Target, glucan 1,6-alpha-glucosidase from Lacticaseibacillus paracasei subsp. paracasei (possibly a single domain): MNVEAALAAPESVFYTYQQLIALRHEHDIVVHGAFTLLATVPGVMAYYRTLGTARWLVVANLTATIQPFHLPAPLKQVLITNLPGTPGETLAPYQTFAAVID

Starting antibody Fv: VH: EVHLVESGGALVKPGGSLKLSCAASGFTSIILGMSWVRQTPDKRLEWVATILFDGISTYYPDSVKGQFTISRDNAKNTLYLQMSSLKSEDTAMYYCSIDDLFSDTYWGQGTSVTVSS VL: DVLMTQTPLSLPVSLGDQASISCKSSQSLLLNGSVSLLEWYLQKPGQSPKLLVYKASNRYSGVPDRFSGSGSGTDFTLKISRVEAEDLGTYYCFQLTHLPLAFGGGTKLEIK

Here is the predicted structure of the unmutated complex.
Amino acid sequence: MNVEAALAAPESVFYTYQQLIALRHEHDIVVHGAFTLLATVPGVMAYYRTLGTARWLVVANLTATIQPFHLPAPLKQVLITNLPGTPGETLAPYQTFAAVID
Amino acid sequence: EVHLVESGGALVKPGGSLKLSCAASGFTSIILGMSWVRQTPDKRLEWVATILFDGISTYYPDSVKGQFTISRDNAKNTLYLQMSSLKSEDTAMYYCSIDDLFSDTYWGQGTSVTVSS
Amino acid sequence: DVLMTQTPLSLPVSLGDQASISCKSSQSLLLNGSVSLLEWYLQKPGQSPKLLVYKASNRYSGVPDRFSGSGSGTDFTLKISRVEAEDLGTYYCFQLTHLPLAFGGGTKLEIK
Repeated sequence: MNVEAALAAPESVFYTYQQLIALRHEHDIVVHGAFTLLATVPGVMAYYRTLGTARWLVVANLTATIQPFHLPAPLKQVLITNLPGTPGETLAPYQTFAAVID
Repeated sequence: EVHLVESGGALVKPGGSLKLSCAASGFTSIILGMSWVRQTPDKRLEWVATILFDGISTYYPDSVKGQFTISRDNAKNTLYLQMSSLKSEDTAMYYCSIDDLFSDTYWGQGTSVTVSS
Repeated sequence: DVLMTQTPLSLPVSLGDQASISCKSSQSLLLNGSVSLLEWYLQKPGQSPKLLVYKASNRYSGVPDRFSGSGSGTDFTLKISRVEAEDLGTYYCFQLTHLPLAFGGGTKLEIK
């Protein structure tokens, strides 16, 4: 079993949900950061949360098909993801992540 | 403003089937999880199903596993609960709830299911 | 399965009293040893439950500071320092650390 398949297992996906729940209340940027919606293809949602100089990118593919998504800047650190690995030029079905971004 | 509206509750006979709906509107963020919670006549709350934003990862307690199926339609932003082989113990007010990334948890007003002969 | 035990089942009070509600879990609610995913809800008659406290001790936005959650791991307490009429209803604890997710049995806060 590769790392990507292990992280996509039901327990790992639920754990990713739990981490997102924990982060949405304790981190100032999630609670207090300014929201900026990004333009994307239909079925993909992407936005920034910005607090001072700190910026998170949050991205979700809400569809059952592979979707294009071009990162607006290099990722510094992937904080939360429901699928392993960093996104390239596409998002896997239902792929969701939050990352620190330049 | 976020609104959740449940529908589909009815009086059904034991062994029957029912499909509940929860229409969600007003969200400007990623929905992390959508759930059904039921409240029995004795006022106990019981979690009965969750579907995560991926639309695939579903979770149930043993009490309803194999009996209930949660699903969502991302295009309509609608949550469903398919119930089959209903028993008197399934009589409850059924609430939908939604967690979003903005630290909010929303609940609908509920839809009533009564299983009785 | 995690068993969630609330006490008392009924808590009659006079307005202005301090109230204390206990929730105990059969397993630790710490996620990775750091944060207890334990929530407190209030349900007023004819209404849906409303979140009061998340992660054991954090008041939700807009909740008055007379509400105070405490505890970690398996033992949790919700305190109301000075009960007001709008605080009446049924309080539930809820855990998100373990599947299946589970509520406590509820505590009815009512005027004596």

Antibody residues carry HC (heavy chain) or LC (light chain), and unprefixed residues are the target's. Numbering is sequential along each chain, not by an antibody scheme.

The site includes a helical face bearing V13, F14, Y17, Q18 and A22, a polar loop from R24 to E26, and strands bearing F35, M45, Y47 and R49. The HC spans helix and strands, the LC lies along the helix, and both reach the loop. All structures and binding outcomes here are computed, not measured.

## Mutant 1

Problem: How does the mutant with HC F102→D and LC T97→S bind compared with the parent sequence, the best design so far?

Solution: It is predicted to bind about as well, and neither edit is kept. In CDR-H3, HC F102 rests against F35 and R49. Aspartate gives up F35 but forms a salt bridge with R49, plausibly an even trade. In CDR-L3, LC 97 hydrogen-bonds to Q18 through its backbone, which serine preserves.

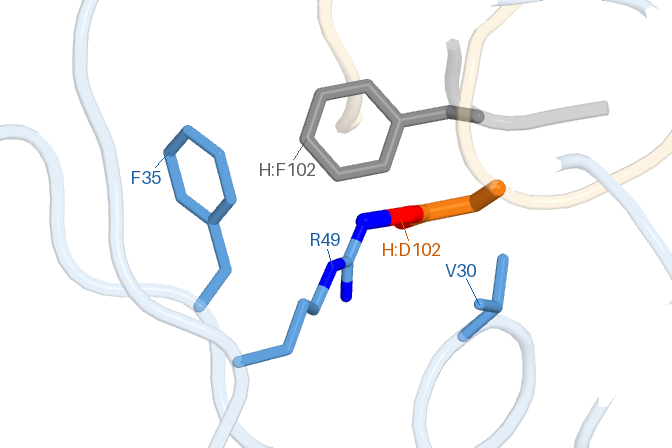
HC F102→D near V30, F35 and R49, with the old side chain gray, the new one orange and target residues blue. The close-ups each come from a single predicted structure, whose polar contacts are dashed; a bond that most other predictions lack is treated as absent in the text.

## Mutant 2

Problem: Do HC I30→S and LC K55→Y make this antibody a weaker binder?

Solution: Yes, much weaker in the prediction, and both are dropped. In the parent sequence, HC I30 nestles against M45, Y47 and A60, while LC K55 touches A22 and hydrogen-bonds to its backbone. The mutant cannot be placed reliably. Serine may be too small and polar, or tyrosine too bulky.

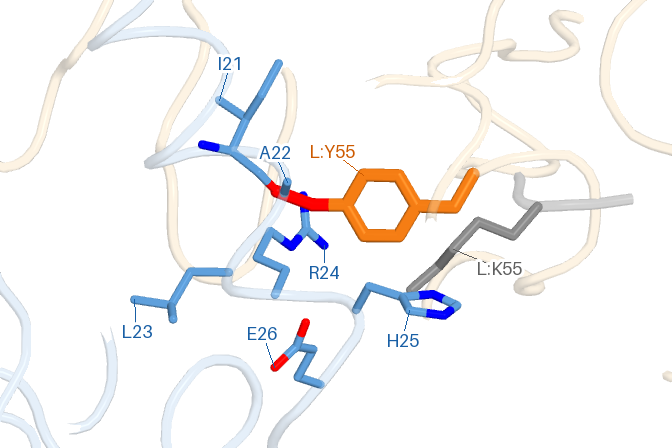
LC K55→Y beside target residues I21 to E26.

## Mutant 3

Problem: Is complex formation favoured or disfavoured by HC I30→V and LC Y60→I?

Solution: Neither, as modelled, so the parent sequence stays. HC V30 keeps M45 but loses Y47 and A60, and LC 60, previously without a steady contact, grazes E26. A shorter side chain seems tolerable at HC 30 when it remains hydrophobic.

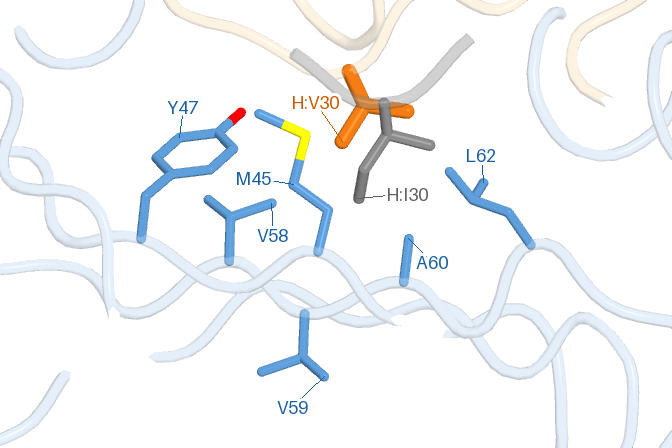
HC I30→V among target residues M45, Y47, A60 and L62.

## Mutant 4

Problem: How does binding with HC F102→L and LC Y54→W compare with that of the parent sequence?

Solution: Predicted binding is much the same, and the edits are set aside. HC L102 only brushes V30, Y47 and R49, suggesting that the ring's contact with F35 matters little here. At framework position LC 54, tryptophan lies against H25 as tyrosine does.

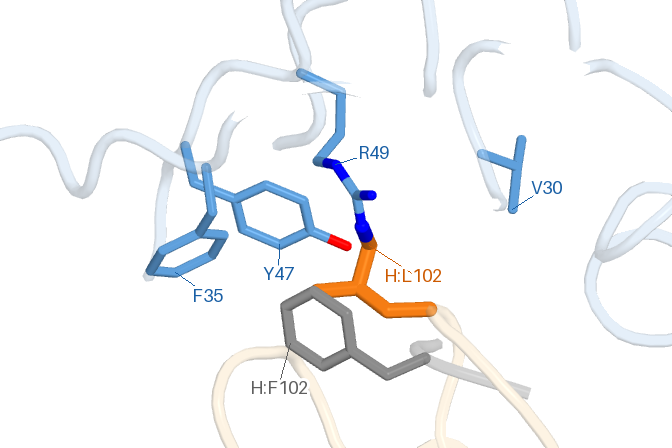
HC F102→L with target residues V30, F35, Y47 and R49.

## Mutant 5

Problem: Do HC G33→L and HC D99→N weaken binding?

Solution: Yes, computed binding is weaker, and the parent sequence stands. HC G33 sits at the edge of Y17, and HC D99 hydrogen-bonds to that tyrosine. Leucine may crowd the ring, or neutral asparagine may accept the bond less well. No dependable model of the mutant emerges to test either idea.

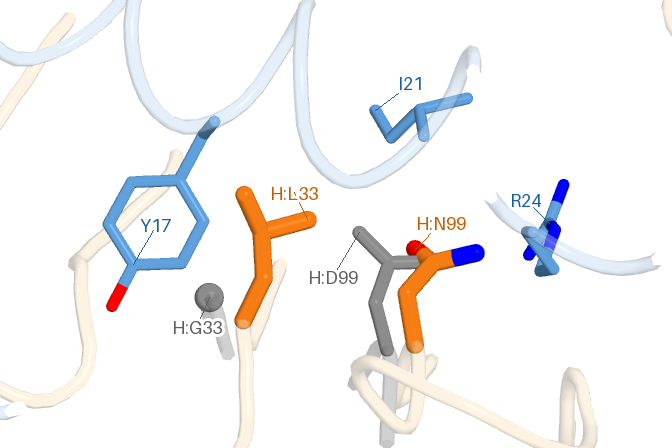
HC D99→N and HC G33→L near target residues Y17, I21 and R24.

## Mutant 6

Problem: Do HC D54→S and LC L31→S favour or disfavour the complex?

Solution: It is predicted to be strongly disfavoured, and both edits are discarded. HC D54 leans on Y94, and LC L31 covers Y15 and Q18. Shortening both probably removes packing in separate parts of the site, but the mutant's placement is uncertain and neither edit can be singled out.

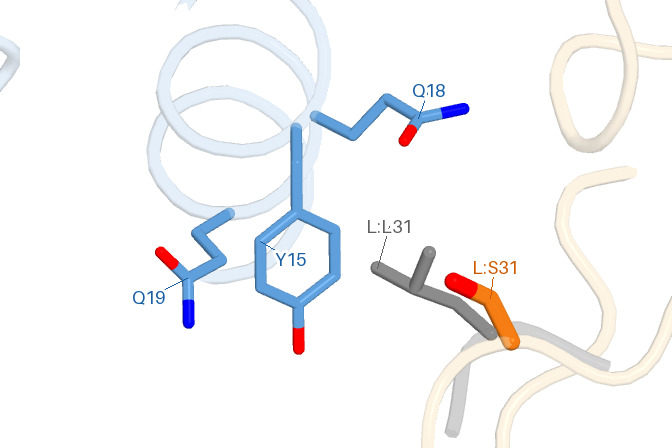
LC L31→S, overlaid on the parent sequence's pose, with target residues Y15, Q18 and Q19.

## Mutant 7

Problem: How does the HC D100→W mutant bind relative to the parent sequence?

Solution: It is predicted to bind more tightly and becomes the parent sequence. The backbone of HC D100 hydrogen-bonds to R24, whereas tryptophan makes no lasting target contact. The HC S103 backbone gains a bond to R24, and LC L101 leaves F14. These contacts do not explain the gain, though CDR-H3 may settle into a better shape.

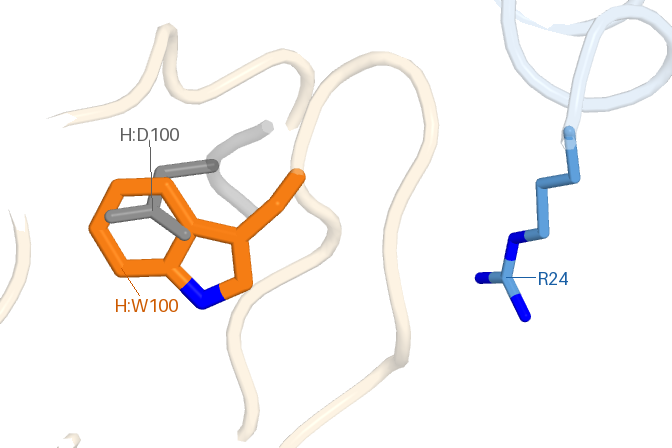
HC D100→W beside target residue R24.

## Mutant 8

Problem: Is the antibody a weaker binder with HC Y59→F and LC S61→T?

Solution: No, it is modelled as a stronger one, and both edits carry forward. Without its hydroxyl, HC 59 swaps a hydrogen bond to the P10 backbone for packing against P10, while keeping F14. LC T61 just reaches E26, and LC L101 returns to F14. Phenylalanine may suit this nonpolar patch, although its effect is not isolated.

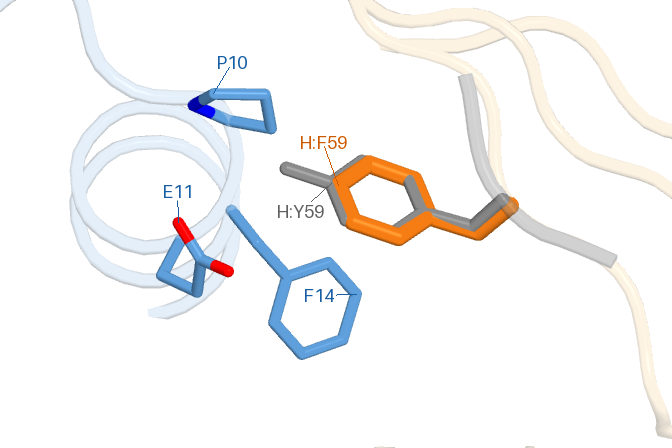
HC Y59→F with target residues P10, E11 and F14.

## Mutant 9

Problem: Is complex formation favoured or disfavoured by LC Y60→S?

Solution: Neither, by computation, so the parent sequence is unchanged. Tyrosine and serine at this CDR-L2 position both merely skim E26, so the ring appears to contribute little.

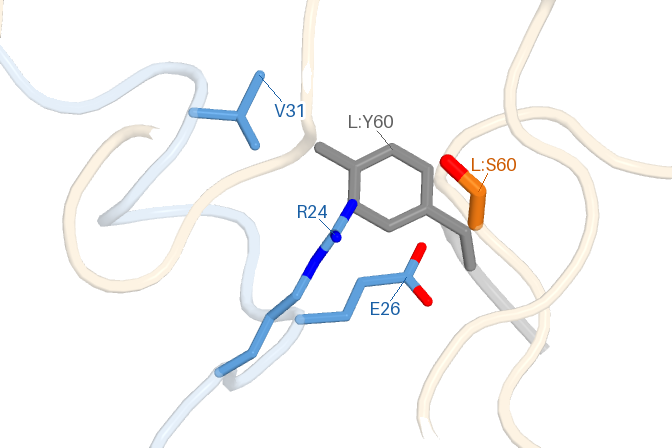
LC Y60→S near target residues R24, E26 and V31.

## Mutant 10

Problem: How does the mutant with HC S29→G and LC T97→N compare with the parent sequence?

Solution: It is expected to bind more tightly, and both edits are adopted. HC 29 loses its hydrogen bond to Y47, and glycine lies lightly against F35, M45, Y47 and R49. Neighbouring HC T28 now meets F35, while LC N97 keeps the backbone bond to Q18. Glycine may let CDR-H1 approach the strands, but either edit could be responsible.

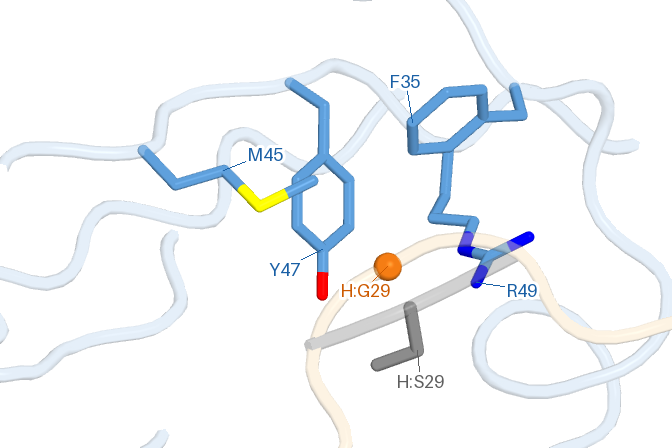
HC S29→G facing target residues F35, M45, Y47 and R49.

## Mutant 11

Problem: Does LC Y60→S make the updated parent sequence a weaker binder?

Solution: No, predicted binding is essentially unchanged, and the edit is left out. Contact with E26 remains marginal. LC Y54 and LC K55 gain hydrogen bonds to the target loop's backbone while HC F102 loses its backbone bond with H25, shifts that may offset each other.

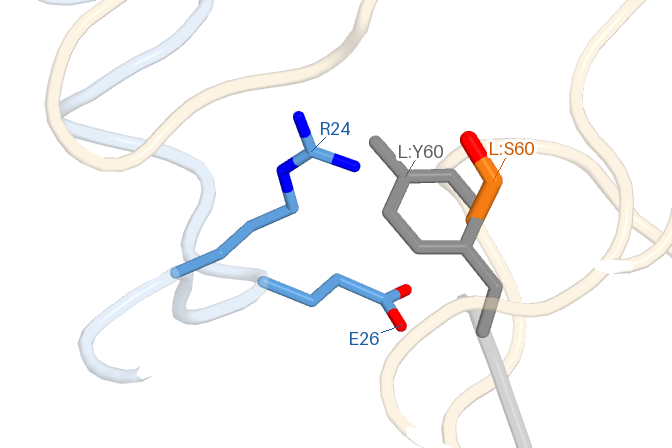
LC Y60→S beside target residues R24 and E26.

## Mutant 12

Problem: Does HC L52→Y favour or disfavour complex formation?

Solution: The prediction disfavours it heavily, so leucine stays. In CDR-H2, HC L52 fits against V13, F14 and Y17 on one face of the helix. The mutant yields no trustworthy complex, probably because this spot cannot accommodate a larger, rigid ring with a polar tip.

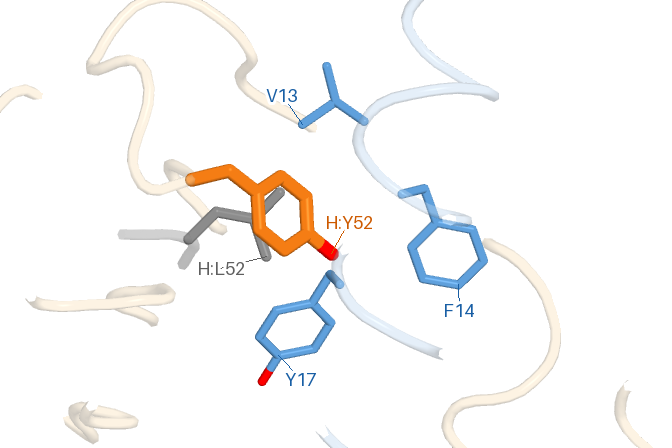
HC L52→Y with target residues V13, F14 and Y17.

## Mutant 13

Problem: How does the antibody bind with HC S57→T and LC Y60→S?

Solution: It is modelled to bind much as the parent sequence does, and neither edit is retained. HC T57 touches P10 and V13 just as serine does, so its extra methyl finds no new partner. LC 60 loses its faint contact with E26.

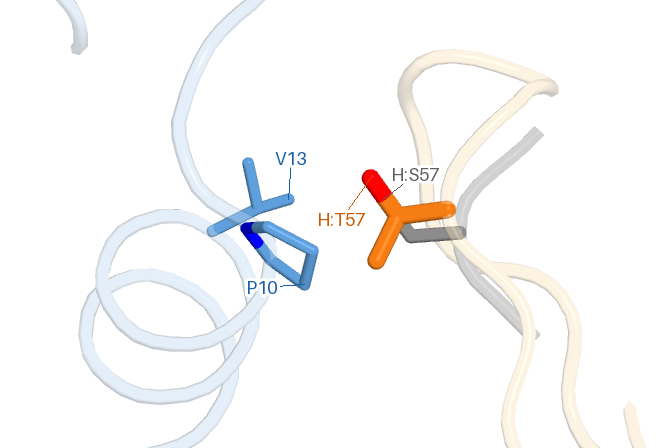
HC S57→T next to target residues P10 and V13.

## Mutant 14

Problem: Do HC F53→A and LC T61→V make a weaker binder?

Solution: Yes, far weaker by prediction, and both are rejected. The HC F53 ring bridges V13, T16 and Y17 on the helix to L62 and Y94. Alanine holds none of them, and nearby HC L52 loses F14 while HC S57 loses P10 and V13. LC V61 gains packing against E26 and V31, so the missing ring is the likelier cause.

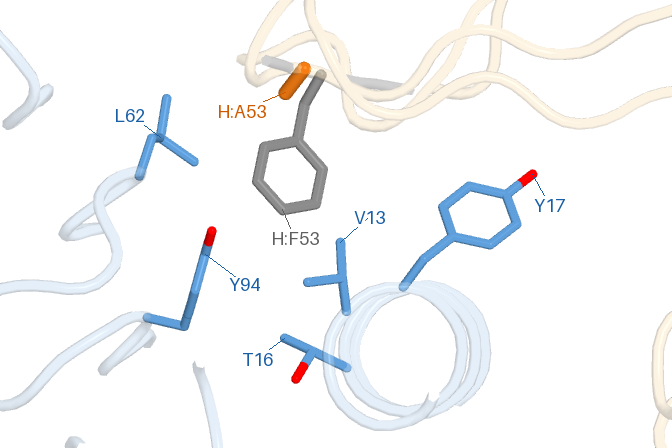
HC F53→A among target residues V13, T16, Y17, L62 and Y94.

## Mutant 15

Problem: Is the complex favoured or disfavoured by HC S57→T together with LC L31→Q, LC Y60→S and LC L101→Y?

Solution: It is computed to be favoured, and this mutant becomes the parent sequence. HC T57 keeps P10 and V13, and LC S60 now hydrogen-bonds to E26. LC 31 trades packing against Y15, Q18 and Q19 for glancing contact with Q18, Q19 and A22. LC 101 eases off F14, only grazing it and Y17. Elsewhere, HC D54 gains V13 and LC V35 gains A22, while HC F59 loses P10 and HC F102 loses L23 and H25.

The edits shared with mutant 13 make little difference there, which points to LC Q31, LC Y101 or the combination. The contacts offer no clear explanation.

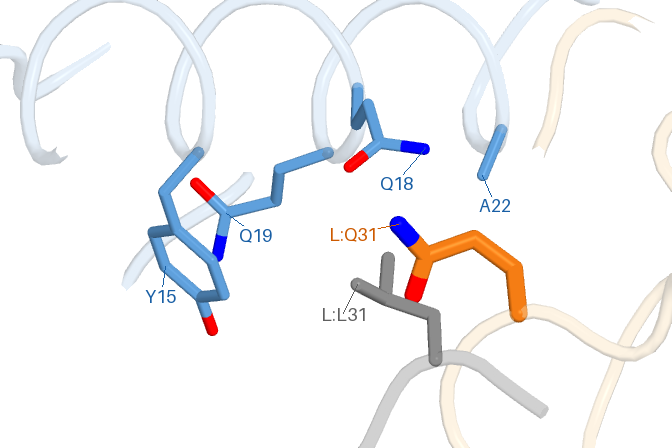
LC L31→Q alongside target residues Y15, Q18, Q19 and A22.

## Mutant 16

Problem: How does the HC L101→P mutant bind compared with the parent sequence?

Solution: It is predicted to bind far more weakly, and leucine is kept. HC L101 sits against L20 and T96. Proline has less reach, lacks a backbone NH and restricts the chain, so it may distort CDR-H3. The mutant's complex is too uncertain to confirm this.

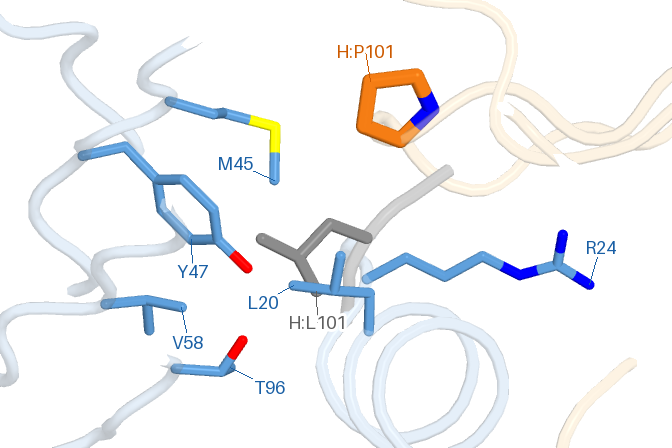
HC L101→P near target residues L20, R24, Y47 and T96.

## What the target wants

The best design is mutant 15, with a confidently modelled interface and predicted binding far better than at the start. It carries HC S29→G, HC S57→T, HC Y59→F, HC D100→W, LC L31→Q, LC Y60→S, LC S61→T, LC T97→N and LC L101→Y.

Final sequence: VH: EVHLVESGGALVKPGGSLKLSCAASGFTGIILGMSWVRQTPDKRLEWVATILFDGITTFYPDSVKGQFTISRDNAKNTLYLQMSSLKSEDTAMYYCSIDWLFSDTYWGQGTSVTVSS VL: DVLMTQTPLSLPVSLGDQASISCKSSQSLLQNGSVSLLEWYLQKPGQSPKLLVYKASNRSTGVPDRFSGSGSGTDFTLKISRVEAEDLGTYYCFQLNHLPYAFGGGTKLEIK

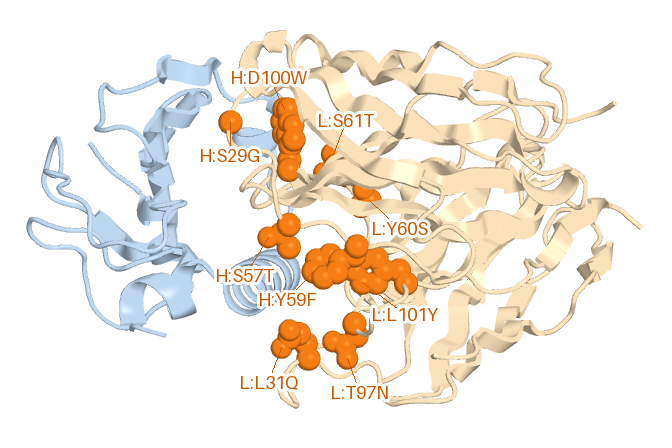
The final complex, with the target pale blue, the antibody pale orange and side chains that differ from the start as orange spheres.

The predictions favour a close hydrophobic fit around V13, F14, Y17 and L20: leucine at HC 32, HC 52 and HC 101, and phenylalanine at HC 53 and HC 59. Over the strands, they favour an aliphatic side chain at HC 30, perhaps helped by glycine at HC 29.

Polar partners complete the modelled interface. HC D99 hydrogen-bonds to Y17, HC D104 and LC E39 form salt bridges with R24, LC K55 bonds to the target backbone, and small hydroxyl side chains at LC 60 and LC 61 meet E26. LC 97 holds Q18 through its backbone and accepts several small polar residues.

The clearest choices to avoid are tyrosine at HC 52 and proline at HC 101. With less certainty, because the edits come in pairs, the predictions also argue against removing the HC F53 ring and against combining HC S30 with LC Y55, HC L33 with HC N99, or HC S54 with LC S31.